# Side-chain changes in a nanobody against UPF0102 protein E6J66_14505

The target is the bacterial UPF0102 protein E6J66_14505, or possibly one domain of it. The site combines one face of a helix with a nearby loop and strand.

Target sequence: MCSSPAVSTRMRFGALGEEAAADLLRSGGYRIVARNHRCPRGEIDLIAEKGELLVFVEVRTRATGAFGGPEETVNQRKQRRVIAAARDYLAQRRGPAKAARFDVIAVVDGPQGPALTHFENAFDAGP

The binder is a 119-residue nanobody (VHH), starting from this sequence: QLQLQESGPGLVKPSETLSLTCTVSGGSVSTHGYIWGWIRQPPGKGLEWIGHILYSGKAFYEPSLENRVTISVDTSKNQFSLKLSSVTAADTAVYYCARRPMTSDSDHRGQGTLVTVSS

The predicted pose of the binder on its target:
């Protein structure tokens, strides 16, 4: 299947953005434990851990311009998909329980290359 | 204290490859959370971003230059480099290497080196 120009551009920027996000997490002392975890009900871009904390990270990318509130674009439907994938990951995981946190890393294409913002605890899983 | 120093030929013939090296001292190219890159300023124009690389070797480039540019990192020498192929007079500029935190638009920049593309 041939990719369209729009799809190819978005995929290239997204893949670079996810690699940058992983490196930013490492700079904060996190270890990346999974990437692109998927289940029938959802998906997660990155899963990282630091001590007793397990963090489920959604990477949001924009191809142009303004630094805005990309955290506003993780709507409730997308939040539910991330939460479902997190629960699937936790069900398969062995070892002691860890606290869970849901983060967003925003990647914006800026005038001097990509700029990243890490929003810790961007949404909650609920019951 | 972090210092970045550009090195390489100041004169390159048209159609050849411009090659520069940035030597890092007072810091490490292996430090996470930074991007390491190249910027240029053509005569009478503003600064133009060329590209950046993570220490892991993953790079992202200005789209208009993507097919001619390669940025690489050599952690053993604490250096990163630029190769720009098929140069023309339009590539004449002062070239700077830089380190930028991923979370800020503030960078540390070298002093710059003029590269002239001329027969």
């Amino acid at each position: 299947m041939c990719s369209s120009p729009a799809v190819s551009t978005r995929m290239r920027f997204g893949a670079l953005g996810e690699e940058a996000a992983a490196d930013l997490l490492r700079s904060g002392g996190y270890r990346i434990v999974a990437r692109n975890h998927r289940c029938p009900r959802g998906e997660i871009d990155l899963i990282a851990e630091k001590g007793e904390l397990l963090v489920f990270v959604e990477v949001r990318t924009r191809a142009t311009g303004a630094f805005g509130g990309p955290e506003e674009t993780v709507n409730q439907r997308k939040q539910r998909r991330v939460i479902a994938a997190a629960r699937d990951y936790l069900a398969q995981r062995r070892g002691p329980a860890k606290a869970a946190r849901f983060d967003v890393i925003a990647v914006v294409d800026g005038p001097q290359g990509p700029a990243l913002t890490h929003f810790e605890n961007a949404f909650d899983a609920g019951p | 204290q972090l210092q970045l120093q550009e090195s390489g030929p100041g004169l390159v013939k048209p159609s050849e490859t411009l090659s520069l090296t940035c030597t890092v001292s007072g810091g490490s190219v292996s430090t996470h959370g930074y991007i390491w890159g190249w910027i240029r300023q053509p005569p009478g124009k503003g600064l133009e971003w060329i590209g950046h690389i993570l220490y892991s070797g993953k790079a992202f480039y200005e789209p208009s230059l993507e097919n001619r540019v390669t940025i690489s990192v050599d952690t053993s020498k604490n250096q990163f480099s630029l190769k720009l192929s098929s140069v023309t007079a339009a590539d004449t500029a002062v070239y700077y290497c830089a380190r930028r935190p991923m979370t800020s638009d503030s960078d540390h920049r070298g002093q710059g080196t003029l590269v002239t593309v001329s027969s």

Numbering runs sequentially along each chain and follows no antibody scheme. Nothing here is measured: every structure and outcome is predicted. Each round makes one change to the best design so far, which I call the working design.

## 1. p.Ala59Lys

The predicted verdict on p.Ala59Lys is a badly impaired binder. Ala59, in CDR2, only grazes target Leu16, and with lysine there the nanobody cannot be placed reliably. A long, charged side chain may be hard to accommodate, but so faint a contact doesn't explain the size of the loss.

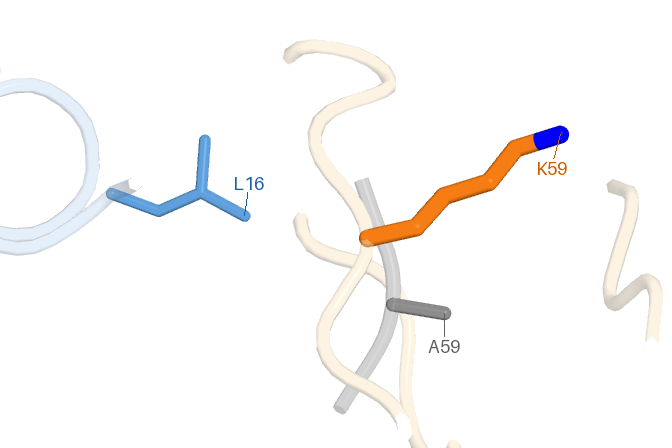
p.Ala59Lys near target Leu16, with the old side chain gray, the new one orange and the target residue blue. These views use one predicted model apiece and draw its polar contacts as dashes; the text goes by what most predictions agree on, which may be fewer bonds.

## 2. p.Leu54Asn

My read on the prediction for p.Leu54Asn: probably a large loss in affinity. Leu54, also in CDR2, rests against target Glu19, whereas the variant has no dependable pose. Glutamate has a nonpolar stem below its charged tip, and I suspect leucine covers it better than a polar amide can.

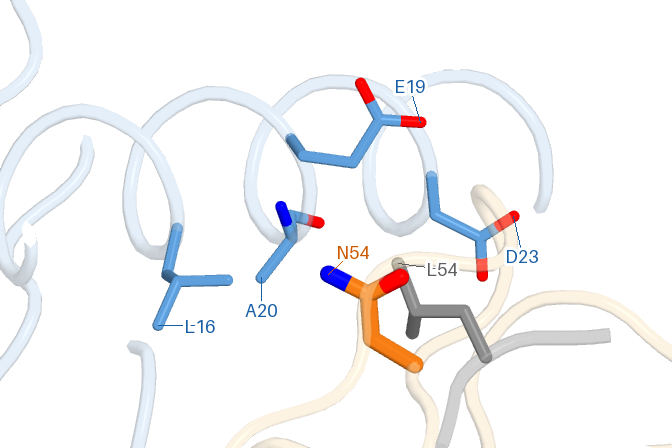
p.Leu54Asn laid onto the earlier design's pose, with target Leu16, Glu19, Ala20 and Asp23.

## 3. p.Tyr55Ser

With p.Tyr55Ser installed, the nanobody is expected to be a far superior binder. In this comparison both CDR2 side chains merely brush target Asp23, so the contacts leave the gain unexplained. Removing the bulky ring may let the loop settle more comfortably against the helix. Ser55 joins the working design.

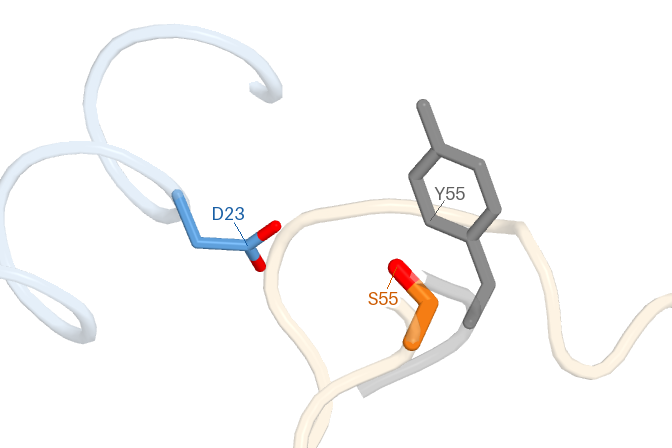
p.Tyr55Ser beside target Asp23.

## 4. p.His32Gly

The binder bearing p.His32Gly is predicted to engage the target far less tightly than the working design does. His32, in CDR1, hydrogen-bonds to target Asp23 and lies against Asp23, Arg26 and Ser27 along the helix. Glycine has no side chain to do either job, and no trustworthy complex emerges.

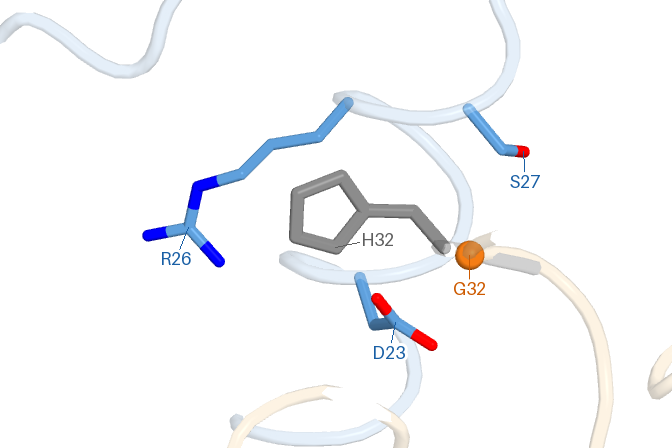
p.His32Gly with target Asp23, Arg26 and Ser27.

## 5. p.His32Lys

Against the target, p.His32Lys makes for a much worse predicted binder. Lysine looks like a natural partner for target Asp23, yet the histidine's contacts give way to an uncertain pose. Since glycine fails too, the likely need is for histidine's particular mix of flat shape and hydrogen bonding.

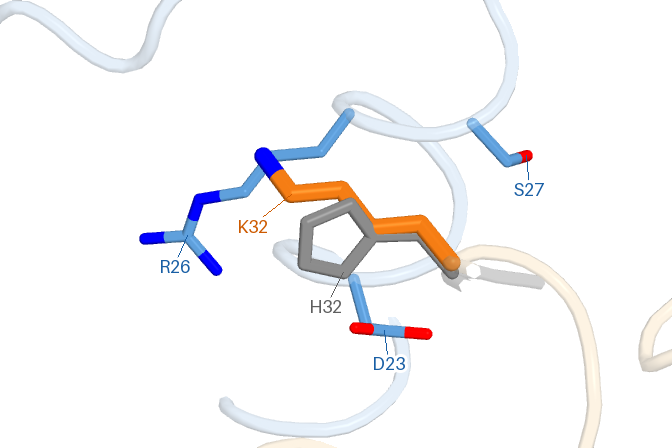
p.His32Lys overlaid on the earlier design's pose, with target Asp23, Arg26 and Ser27.

## 6. p.Ser56Pro

Here's the takeaway for p.Ser56Pro: predicted binding deteriorates sharply. Ser56, in CDR2, has only marginal contact with target Glu19, and the proline variant finds no convincing placement. Proline removes both the hydroxyl and the backbone NH while restricting backbone angles, so it may distort the loop.

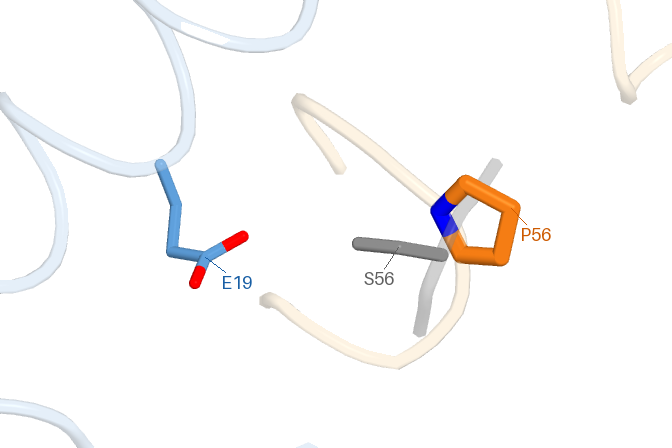
p.Ser56Pro laid onto the earlier design's pose, near target Glu19.

## 7. p.Leu54Asn

For p.Leu54Asn, now alongside Ser55, the computed verdict is a severely impaired binder. Leucine's packing against target Glu19 again gives way to an unreliable pose. Getting the same result with either tyrosine or serine next door suggests that the leucine matters in its own right.

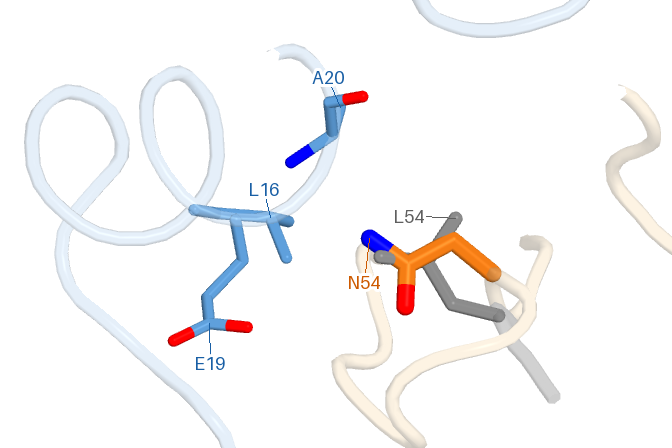
p.Leu54Asn superimposed on the earlier design's pose, with target Leu16, Glu19 and Ala20.

## 8. p.Phe60His

Here's my read on p.Phe60His: probably no real difference in predicted affinity. Phe60, in CDR2, sits against target Leu16 and Pro114, and histidine keeps only the Leu16 contact. Meanwhile binder Ser56 gains a hydrogen bond to target Glu19, which may offset the lost packing. The working design keeps Phe60.

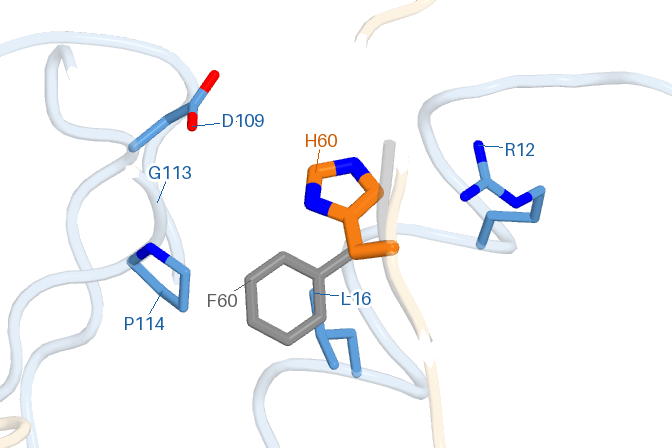
p.Phe60His among target Arg12, Leu16, Asp109, Gly113 and Pro114.

## 9. p.His32Ile

With p.His32Ile in place, the prediction is a far inferior binder. Isoleucine offers nonpolar bulk but cannot replace the side-chain hydrogen bond to target Asp23, and the complex becomes uncertain. Together with glycine and lysine, this suggests that neither flexibility, charge nor hydrophobicity substitutes for the imidazole ring.

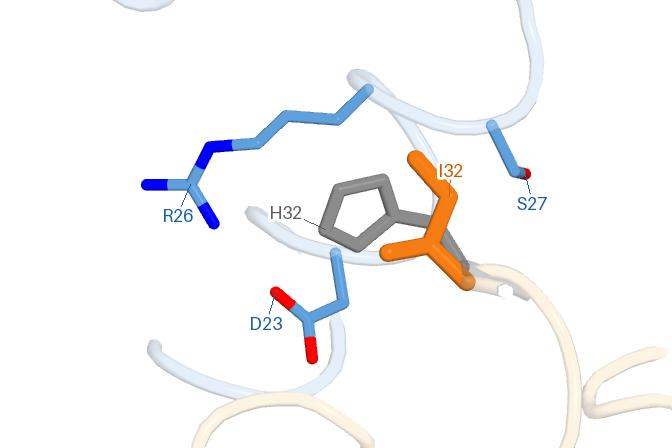
p.His32Ile facing target Asp23, Arg26 and Ser27.

## 10. p.Phe60Ser

The binder bearing p.Phe60Ser is modelled as engaging the target more tightly than the working design does. Serine gives up the ring's packing against target Leu16 and Pro114, and only skims Leu16. Elsewhere, framework Trp49 picks up target Pro111, and binder Ser56 both hydrogen-bonds to and leans on target Glu19.

My inference is that a small residue lets its neighbours seat better. Histidine, which is still fairly bulky, brings the hydrogen bond without the extra packing. Ser60 is carried forward.

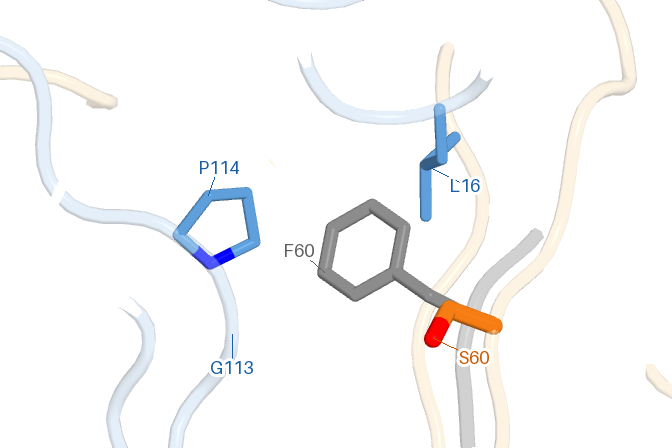
p.Phe60Ser with target Leu16, Gly113 and Pro114.

## 11. p.Ser56Asn

Against this target, p.Ser56Asn is expected to make for a much worse binder. Ser56 now has both a hydrogen bond and close contact with target Glu19, while the variant cannot be positioned with confidence. Asparagine can donate hydrogen bonds too, so its failure, like proline's, may reflect a need for serine's small size and geometry.

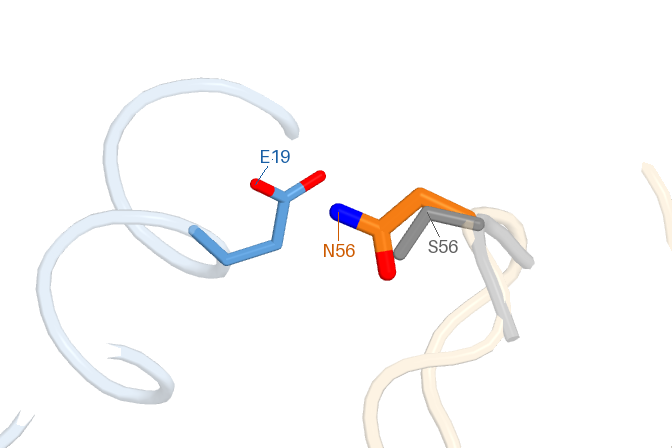
p.Ser56Asn laid onto the earlier design's pose, beside target Glu19.

## 12. p.Ile35Phe

The takeaway for p.Ile35Phe is that predicted binding improves. Ile35, in CDR1, meets only target Pro114, whereas phenylalanine also reaches Ala20 and Leu116. The ring plausibly fills a hydrophobic patch between helix and strand.

Binder Trp49 trades target Pro111 for Pro114, and framework Pro63 comes against target Arg12. Binder Ser56 loses its packing against target Glu19 but keeps the hydrogen bond. Phe35 enters the working design.

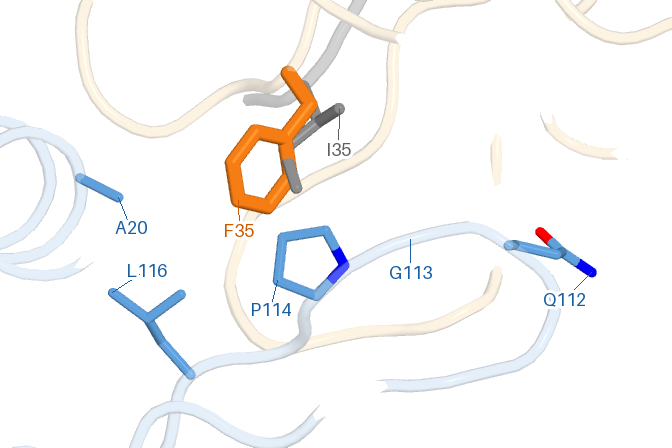
p.Ile35Phe with target Ala20, Gln112, Gly113, Pro114 and Leu116.

## 13. p.Phe35Trp

The p.Phe35Trp variant's predicted verdict: impaired binder. Tryptophan keeps target Ala20 and Pro114, exchanges Leu116 for Leu16, and hydrogen-bonds to the Pro114 backbone. The pose shifts, and binder Glu66 forms a salt bridge with target Arg12.

In return, binder Trp49 leaves target Pro114, binder Pro63 leaves target Arg12, and binder Ser55 loses the hydrogen bond it makes to target Asp23 in the working design. The larger ring seems to displace more than its new bonds repay. Phe35 stays.

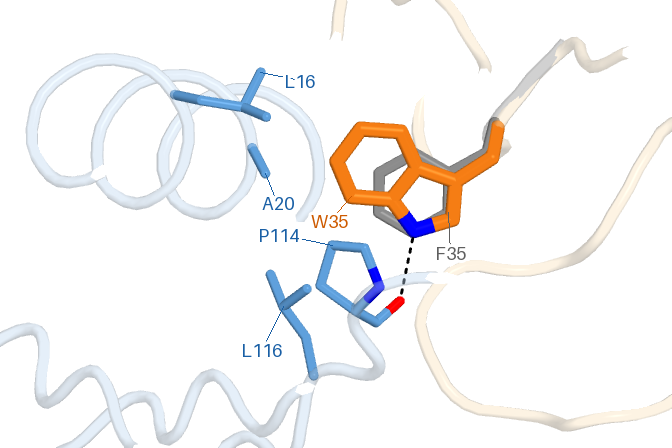
p.Phe35Trp with target Leu16, Ala20, Pro114 and Leu116.

## 14. p.Gly33Tyr

I read p.Gly33Tyr as a probable large loss in computed affinity. Gly33, in CDR1, hydrogen-bonds to target Asp23 through its backbone. Tyrosine loses that bond and lies against target Leu24 and Ser27 instead.

Although binder Ser60 gains contact with target Leu16, binder His32 parts from target Ser27, and binder Ser55 and Ser56 lose their hydrogen bonds to target Asp23 and Glu19. Glycine probably allows a close approach to the helix that tyrosine obstructs.

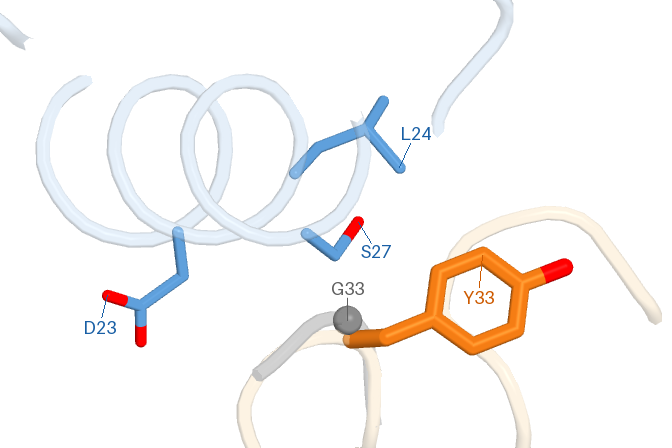
p.Gly33Tyr beside target Asp23, Leu24 and Ser27.

## 15. p.Asp107Ser

With p.Asp107Ser installed, the nanobody is predicted to be a roughly equivalent binder. Either residue at this CDR3 position hardly reaches target Gln112. The pose shifts, costing binder Ser56 its hydrogen bond to target Glu19 and binder Pro63 its contact with target Arg12. The contacts don't explain why those losses are tolerated. The working design keeps Asp107.

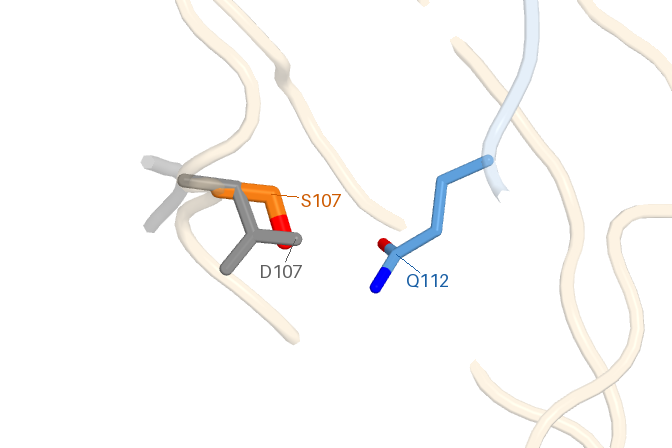
p.Asp107Ser near target Gln112.

## The best design and what the target wants

The top-ranked design carries p.Ile35Phe, p.Tyr55Ser and p.Phe60Ser. It is predicted to bind far better than the start, and its interface is modelled with confidence.

Final sequence: QLQLQESGPGLVKPSETLSLTCTVSGGSVSTHGYFWGWIRQPPGKGLEWIGHILSSGKASYEPSLENRVTISVDTSKNQFSLKLSSVTAADTAVYYCARRPMTSDSDHRGQGTLVTVSS

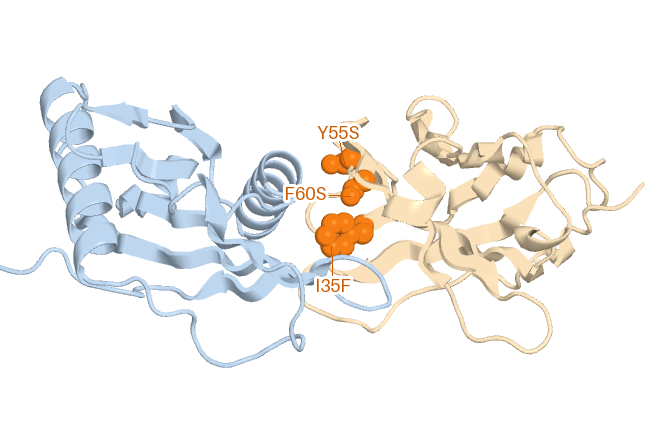
The whole final complex, with the target pale blue, the binder pale orange and the side chains that differ from the start as orange spheres.

Along the target's helix, the predictions favor compact hydrogen-bond donors. Binder His32, Ser55 and the Gly33 backbone converge on target Asp23, while binder Ser56 bonds to target Glu19, with Leu54 and Lys58 of CDR2 packed alongside.

Between helix and strand, they favor hydrophobic side chains of fitting size. Binder Phe35 covers target Ala20, Pro114 and Leu116, and outranks both isoleucine and tryptophan. Binder Met102 shares that patch and pairs its backbone with target Leu116, while binder Trp49 and Arg100 hold the target's Gln112 to Pro114 stretch. Met102, Trp49 and Arg100 are never varied, so their importance is inferred from contacts alone.

The predictions argue against glycine, lysine or isoleucine at binder position 32, asparagine at 54, proline or asparagine at 56, and lysine at 59. They favor an aromatic ring at 35, but glycine at 33 and serine at 55 and 60 over the rings tried there.